The antibody covers a patch on an AGAP004197-PA-like protein from Protostomia: a helix bearing both charged and hydrophobic side chains, the loop leading into it, and a second loop beyond.

Target sequence: MLHRKADIALIGLAVMGQNLILNMDSKGFVVCAYNRTVDKVTHFLENEAKGTNIIGASSLQDMVNKLKKPRKIMMLVKGKRNVGQHVRAGSIGP

Starting antibody Fv: VH: EVQLVESGGDLVKPGGSLKLSCAASRFTFSDYQMSWVRQTPDKRLEWVATILKSGNYKYYPDSVKGRFTISRDNAKNTLYLQMSSLRSEDTAMYYCARRDYTGLPYWGQGTSVTVSS VL: DVVMTQTPLSLPVSLGDQASISCRSSQSVADSSGTNYLHWYLQKPGQSPKVLMYKASNRFSGVSDRFSGSGSGTDFTLKISRVEAEDLGVYFCSQDFQLPFTFGAGTKLELK

Structure prediction before any mutation:
């Protein structure tokens, strides 16, 4: 049963996003994973993240609800407009 | 051939509770995500819940969130749907279905739930 | 929510006719790789639904090559080249791209 709030959320489950989540989990962080495409989240949780403490989110609101405060969210986007990693950290009000 | 058999459907009053079961056989139950889908009297289909292979991850639409709980017992090859705070709009045929990359390829025959005063 | 709109809701045919059923989603159901999370189900009279087509254009195992699916993004079509009696029933499209998973209202394929 997953009762622990996540330390950080990561949006984007391409190879870089998955590797980062798995690395954080291995160091004891509770990570919440989200992707708009449901199958990418569920596939990751059932395969690459099997046996980990990684939390899946069903929506952006669900993701926020599962985060500790202050909420830390990392967005990993793929595309020519979004070169590199986009990381935001900070407190998200109630 | 995949076999799914739902049971536990009944006539209940509004505000009541009911637990549905789905017995799975002729496949490795723990290797598949499972869903409940209902068909209302107007013949529309509505997704009700999905549970991942381990049973640790569960998903619901807003219409049933907080009232319904999907669960599974992989040792008994059985899927469950615990329904509470039942409403007349929950009246439907309830199907369990096996989920994979092709969507919902296998459905049971359904179990009928009627919520009426 | 992604609304799935099917047309027509009723499709009277004679055996041997070609039939065409449309499904439109209110938002794209394709991922960044172009995979369409759109599936077709057939519910024959007195039976539960069964998957017919998955990911828009792929026939499920054992489905006749008289069935074909096409479309992408928001607009999808199911075609039956020669309708047979075993094809009669209600056809549903659905998306499992994003939550909540949703179905169209159905198209009833029936004899004239």
């Amino acid at each position: 049963m997953l009762h622990r709030k996540a330390d950080i959320a990561l949006i984007g489950l391409a190879v870089m996003g998955q590797n980062l989540i798995l690395n954080m989990d291995s160091k004891g962080f509770v990570v919440c994973a989200y992707n708009r495409t449901v199958d990418k989240v569920t596939h990751f949780l059932e395969n690459e993240a099997k046996g980990t403490n990684i939390i899946g989110a069903s929506s952006l609101q669900d993701m926020v609800n599962k985060l500790k405060k202050p909420r830390k969210i990392m967005m990993l986007v793929k595309g020519k407009r979004n070169v590199g990693q986009h990381v935001r950290a900070g407190s998200i009000g109630p | 051939e995949v076999q799914l058999v739902e049971s536990g459907g009944d006539l209940v009053k509004p505000g009541g509770s009911l637990k549905l079961s789905c017995a799975a056989s002729r496949f490795t139950f723990s290797d598949y995500q499972m869903s409940w889908v209902r068909q209302t009297p107007d013949k529309r289909l509505e997704w009700v819940a999905t549970i991942l292979k381990s049973g640790n991850y569960k998903y619901y639409p807003d219409s049933v969130k907080g009232r319904f709980t999907i669960s599974r017992d992989n040792a008994k090859n059985t899927l469950y749907l615990q329904m509470s705070s039942l409403r007349s709009e929950d009246t439907a045929m309830y199907y369990c279905a096996r989920r994979d990359y092709t969507g919902l390829p296998y459905w049971g025959q359904g179990t009928s739930v009627t919520v009426s005063s | 929510d992604v609304v799935m709109t099917q047309t027509p809701l009723s499709l009277p045919v004679s055996l041997g006719d070609q039939a065409s059923i449309s499904c439109r989603s209110s938002q794209s159901v394709a991922d960044s790789s172009g995979t369409n999370y759109l599936h077709w189900y057939l519910q024959k009279p007195g039976q539960s639904p069964k998957v017919l087509m998955y990911k828009a254009s792929n026939r499920f195992s054992g489905v006749s090559d008289r069935f074909s699916g096409s479309g992408s993004g928001t607009d999808f079509t199911l075609k039956i080249s020669r309708v047979e009696a075993e094809d009669l029933g209600v056809y549903f499209c659905s998306q499992d791209f994003q939550l909540p998973f949703t179905f169209g209202a159905g198209t009833k394929l029936e004899l004239k």

Numbering runs sequentially along each chain. Antibody residues are marked heavy or light, and unmarked residues belong to the target. All structures and binding outcomes here are computed predictions, with no measurement behind them.

## Variant 1: Two charges and a tryptophan

Problem: Heavy L52 rests against T42, L45 and E46, heavy Y57 touches L45 and hydrogen-bonds to the I54 backbone, and light L99 meets V38 and S58. What do heavy L52R, heavy Y57W and light L99E do?

Solution: Computed binding falls sharply, and no reliable pose emerges. Charging two hydrophobic contacts may be costly, though the three effects cannot be separated.

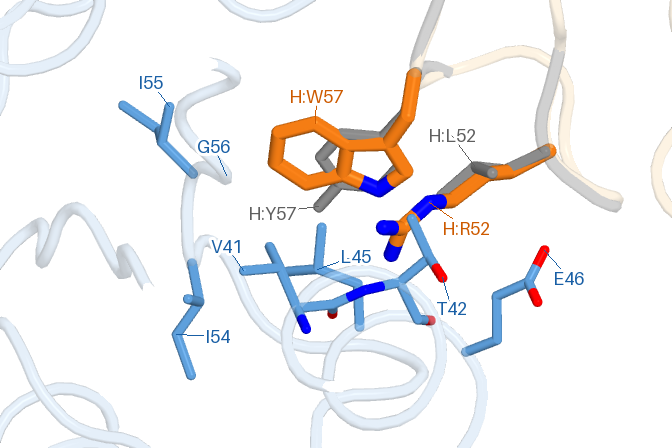
Heavy Y57W and L52R are overlaid on the earlier pose near T42, L45 and E46, with old side chains gray, new ones orange and target residues blue. Each close-up shows one of several predicted models, with close polar atoms joined by dashes; the text follows the consensus of the predictions, so the two can differ.

## Variant 2: Helix contact and periphery

Problem: Heavy T28 has no lasting contact, heavy L52 lies on the helix, and light S32 grazes K40. How do heavy T28A, heavy L52R and light S32L fare?

Solution: They are predicted to destabilize the complex greatly. The pose is uncertain, but the recurring arginine is a suspect: a nearby E46 need not compensate for disrupted packing.

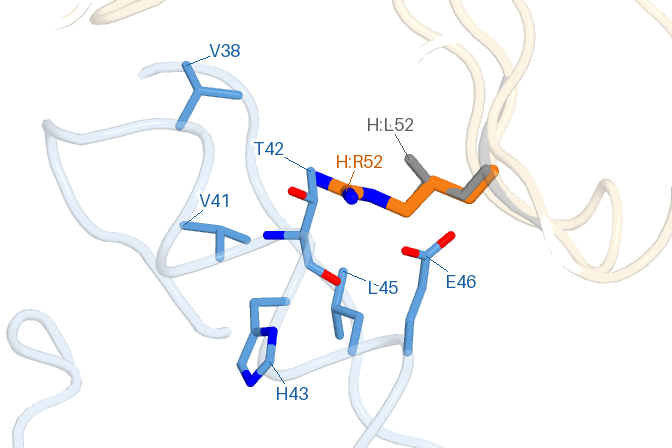
Heavy L52R is placed on the earlier pose beside T42, L45 and E46.

## Variant 3: Smaller light-chain residues

Problem: Light S32 skims K40, light F97 contacts T37 and shares a backbone hydrogen bond with V38, and light F101 leans on V38. What follows from light S32G, F97T and F101I?

Solution: Computed binding goes down, leaving the contacts unresolved. Removing two rings plausibly leaves T37 and V38 less well covered.

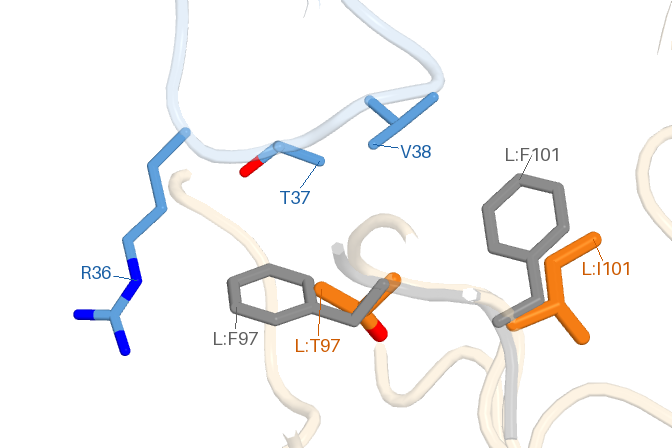
Light F97T and F101I are superimposed on the earlier pose near R36, T37 and V38.

## Variant 4: Amide to imidazole

Problem: Heavy Q33 sits against E46 and hydrogen-bonds to it. What does heavy Q33H do alone?

Solution: It is computed to be strongly unfavorable, with no dependable pose. In these surroundings, the stiffer histidine may be unable to reproduce glutamine's bond.

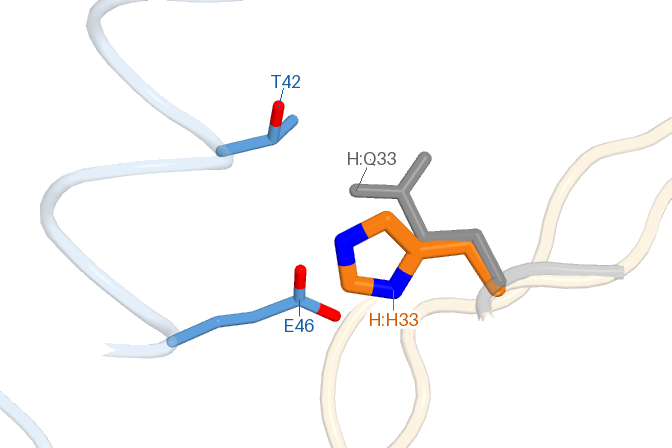
Heavy Q33H appears on the earlier pose with T42 and E46.

## Variant 5: Aromatic replacements

Problem: Heavy L52 touches T42, L45 and E46, heavy Y59 touches T42 and S58, and light Y37 touches T37 and D39. What about heavy L52F, heavy Y59F and light Y37H?

Solution: Computed binding drops steeply, and the geometry is unclear. A ring at heavy 52 could crowd the helix, but either tyrosine replacement could also matter.

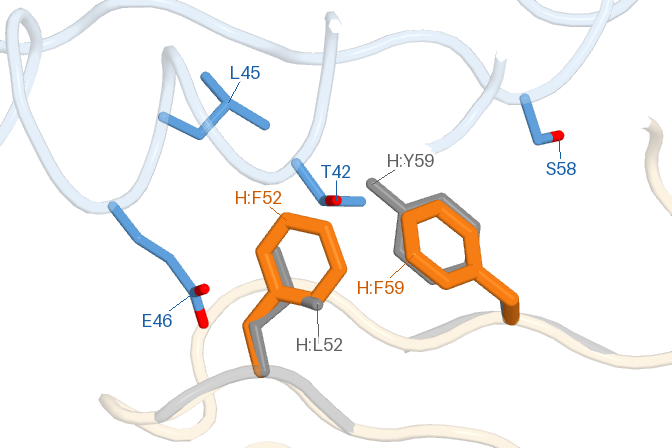
Heavy Y59F and L52F are overlaid on the earlier pose near T42, L45, E46 and S58.

## Variant 6: An added hydroxyl

Problem: Light F97 lies against T37, its backbone bonded to that of V38. Does light F97Y change anything?

Solution: Computed binding is about the same, so the replacement is not kept. Tyrosine preserves both contacts and also reaches R36, suggesting that this position has some room.

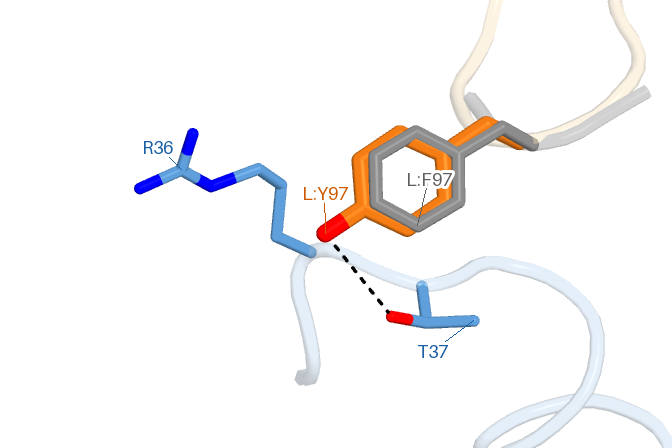
Light F97Y is shown with R36 and T37.

## Variant 7: Aspartate to methionine

Problem: Light D96 only brushes V38. How does light D96M fare beside this hydrophobic residue?

Solution: It is predicted to destabilize the complex. No trustworthy pose results, and the faint original contact does not explain the loss.

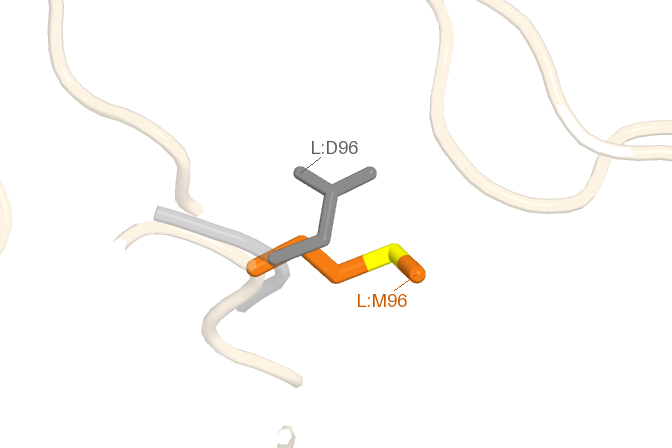
Light D96M is shown with no target residue close enough to draw.

## Variant 8: Lysine to asparagine

Problem: Light K55 makes marginal contact with D39. What is the effect of light K55N?

Solution: Computed binding goes far down, without a settled pose. Charges attract beyond touching distance, so the lysine may help by complementing the acidic D39.

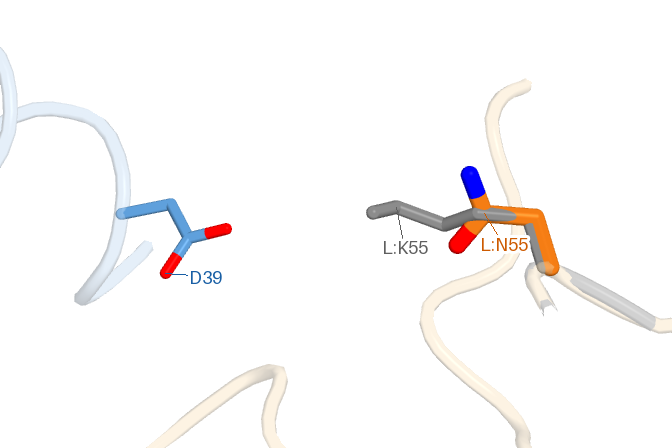
Light K55N is placed on the earlier pose beside D39.

## Variant 9: Redistributing tyrosines

Problem: Heavy L52 and Y57 share the surface around L45, while light F97 meets T37 and V38. What happens with heavy L52Y, heavy Y57Q and light F97Y?

Solution: The combination is computed to be highly unfavorable, and its pose is unresolved. Since light F97Y is neutral alone, suspicion falls on the heavy replacements, which may disturb packing against the helix.

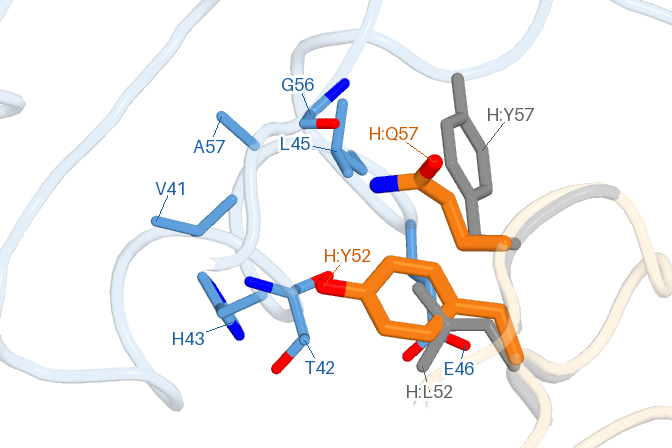
Heavy Y57Q and L52Y are superimposed on the earlier pose near T42, L45 and E46.

## Variant 10: Changes in H2 and L3

Problem: Heavy L52 contacts the helix, heavy N56 has no regular partner, and light F97 covers T37. How do heavy L52R, heavy N56S and light F97I perform?

Solution: A large destabilization is predicted, again without reliable contacts. Every variant replacing heavy L52 fares poorly, suggesting that leucine fits well, although none changes it alone.

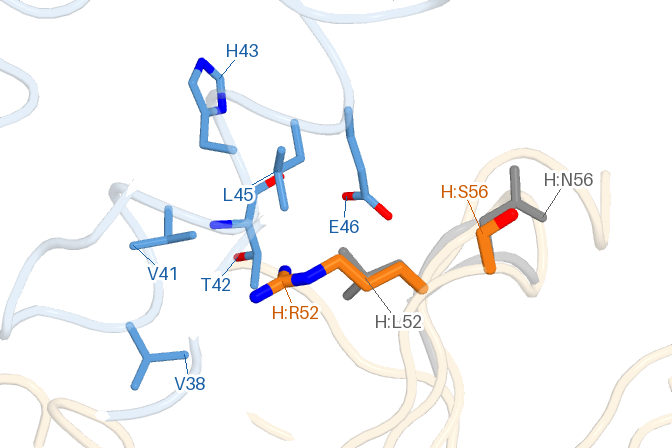
Heavy L52R and N56S appear on the earlier pose with T42, L45 and E46.

## Variant 11: An acid in L1

Problem: Light S33 makes no persistent contact with the target. Does light S33D matter?

Solution: Computed binding goes up, making this the best design so far. The new aspartate has no steady contact either, but nearby light D31 now touches and hydrogen-bonds to T37. The benefit may be indirect, through a shift in the loop.

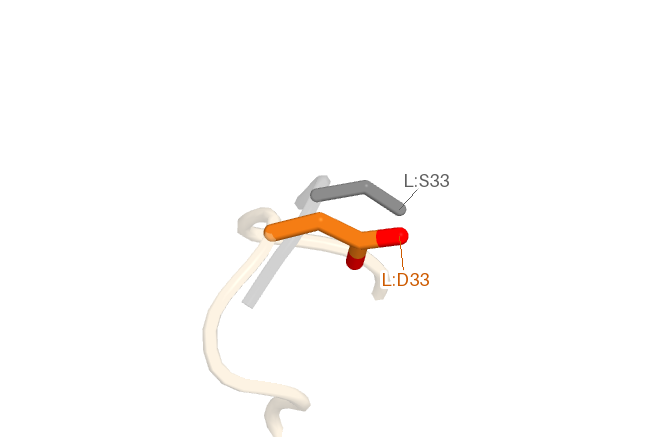
Light S33D is shown with no target residue near enough to include.

## Variant 12: Two aliphatic residues

Problem: Heavy N56 lacks a steady contact, while light F97 now touches R36 and T37 and bonds to the V38 backbone. What do heavy N56I and light F97L bring?

Solution: The pair is predicted to stabilize the complex, and both are carried forward. Leucine keeps the T37 contact and backbone bond, while light S28 and Q98 pick up hydrogen bonds to R36. Heavy Q33 loses its packing against E46. The smaller leucine may let R36 settle among other partners, but neither replacement is tested alone.

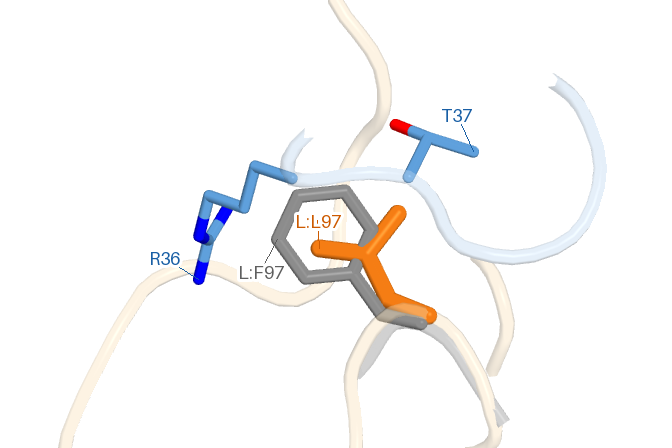
Light F97L is shown beside R36 and T37.

## Variant 13: Reshaping L3

Problem: Light D96 grazes V38, light L97 touches T37, and light L99 covers V38 and S58. What comes of light D96E, L97N and L99G?

Solution: Computed binding declines from the best design so far. Asparagine adds a hydrogen bond to T37, but glutamate finds no steady partner and glycine scarcely reaches the target. Lost packing may outweigh the added bond.

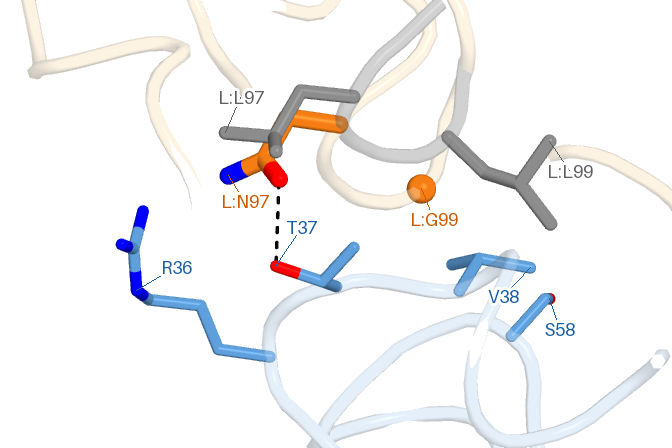
Light L97N and L99G are shown with R36, T37, V38 and S58.

## Variant 14: One lysine out, another in

Problem: Heavy K58 has no lasting contact, and light L99 rests on V38 and S58. How do heavy K58I and light L99K fare?

Solution: They are computed to be very unfavorable, and no clear pose emerges. As with glutamate earlier, a charge at light 99 probably suits V38 poorly, though neither case isolates it.

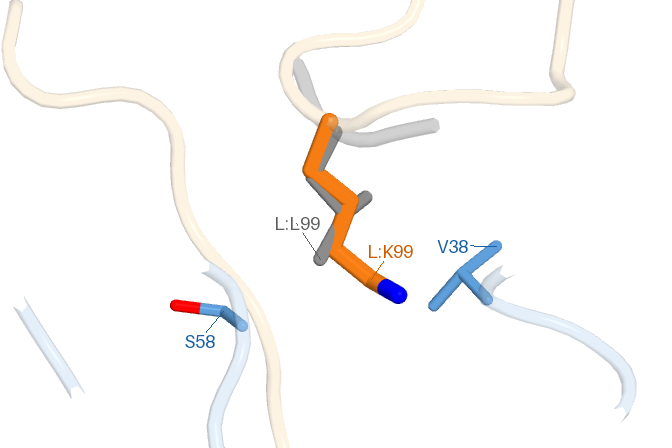
Light L99K is overlaid on the earlier pose near V38 and S58.

## Variant 15: Three polar contacts

Problem: Heavy Q33 now hydrogen-bonds to T42 and E46, heavy R99 forms a salt bridge with D39, and light S32 hydrogen-bonds to K40. What do heavy Q33F, heavy R99K and light S32D do?

Solution: Computed binding falls a long way. Phenylalanine lies against T42 and E46 without bonding, and neither lysine nor aspartate holds a contact. Heavy S54 gains a hydrogen bond to E46, apparently too little to offset the lost bonds and salt bridge.

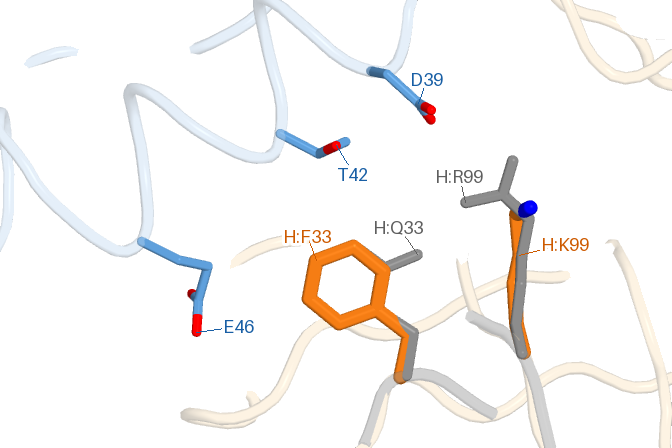
Heavy Q33F and R99K are shown with D39, T42 and E46.

## Variant 16: Two rings and an isomer

Problem: Heavy Q33 bonds to T42 and E46, light L97 touches T37, and light L99 meets V38 and S58. What results from heavy Q33H, light L97I and light L99F?

Solution: The set is computed to be favorable and is kept. Isoleucine adds contact with R36, and phenylalanine covers V38 and S58. Histidine only brushes T42 and E46. Heavy S54 gains hydrogen bonds to E46 and heavy Y57 packs against it, while heavy K53 loses its E46 bond and heavy Y59 leaves T42. Since heavy Q33H alone is strongly unfavorable in the starting design, its effect may depend on context or be outweighed by the light-chain replacements.

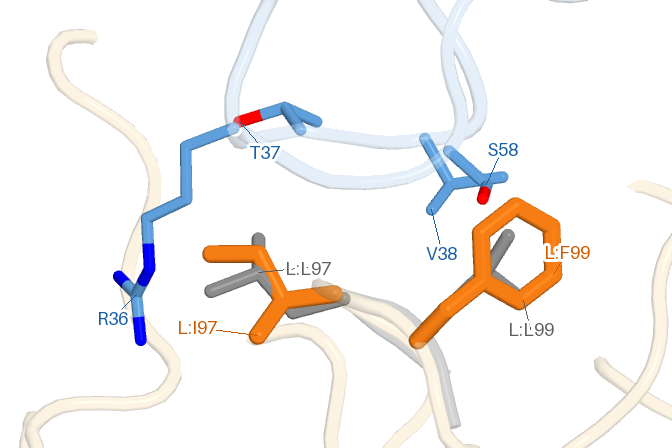
Light L97I and L99F are shown with R36, T37, V38 and S58.

## What this target wants

Variant 16 is the best overall, carrying heavy Q33H and N56I with light S33D, F97I and L99F. Its computed binding is far above the start, and the predicted interface is moderately confident.

Final sequence: VH: EVQLVESGGDLVKPGGSLKLSCAASRFTFSDYHMSWVRQTPDKRLEWVATILKSGIYKYYPDSVKGRFTISRDNAKNTLYLQMSSLRSEDTAMYYCARRDYTGLPYWGQGTSVTVSS VL: DVVMTQTPLSLPVSLGDQASISCRSSQSVADSDGTNYLHWYLQKPGQSPKVLMYKASNRFSGVSDRFSGSGSGTDFTLKISRVEAEDLGVYFCSQDIQFPFTFGAGTKLELK

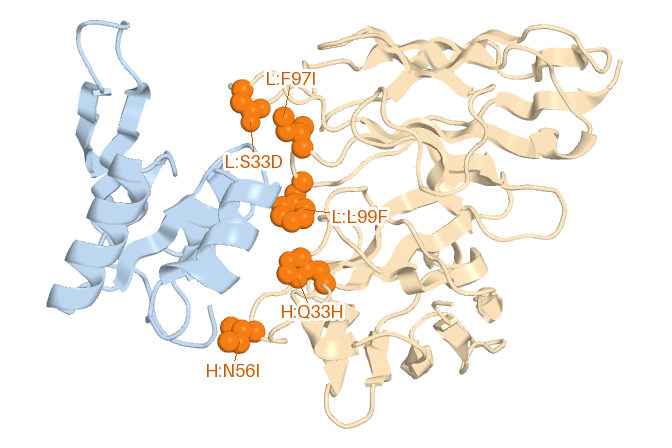
The whole final complex shows the target in pale blue, the binder in pale orange and side chains that differ from the start as orange spheres.

Around T37, V38 and S58, the predictions favor hydrophobic cover: leucine or phenylalanine at light 99, with light Y37 and F101 retained. Light 97 accepts several sizeable aliphatic or aromatic side chains while its backbone bonds to V38.

The target's charges call for polar partners. Heavy R99 pairs with D39, light D31 with K40, light S28 and Q98 with R36, and heavy S54 with E46. Heavy L52, K53, Y57 and Y59 supply packing along the helix and the loop beyond. Despite little direct contact, light D33, K55 and D96 are also favored over the alternatives tried.

The predictions argue against arginine or rings at heavy 52, charges or glycine at light 99, and giving up the D39 salt bridge. Those warnings come from combined replacements, so each remains an inference.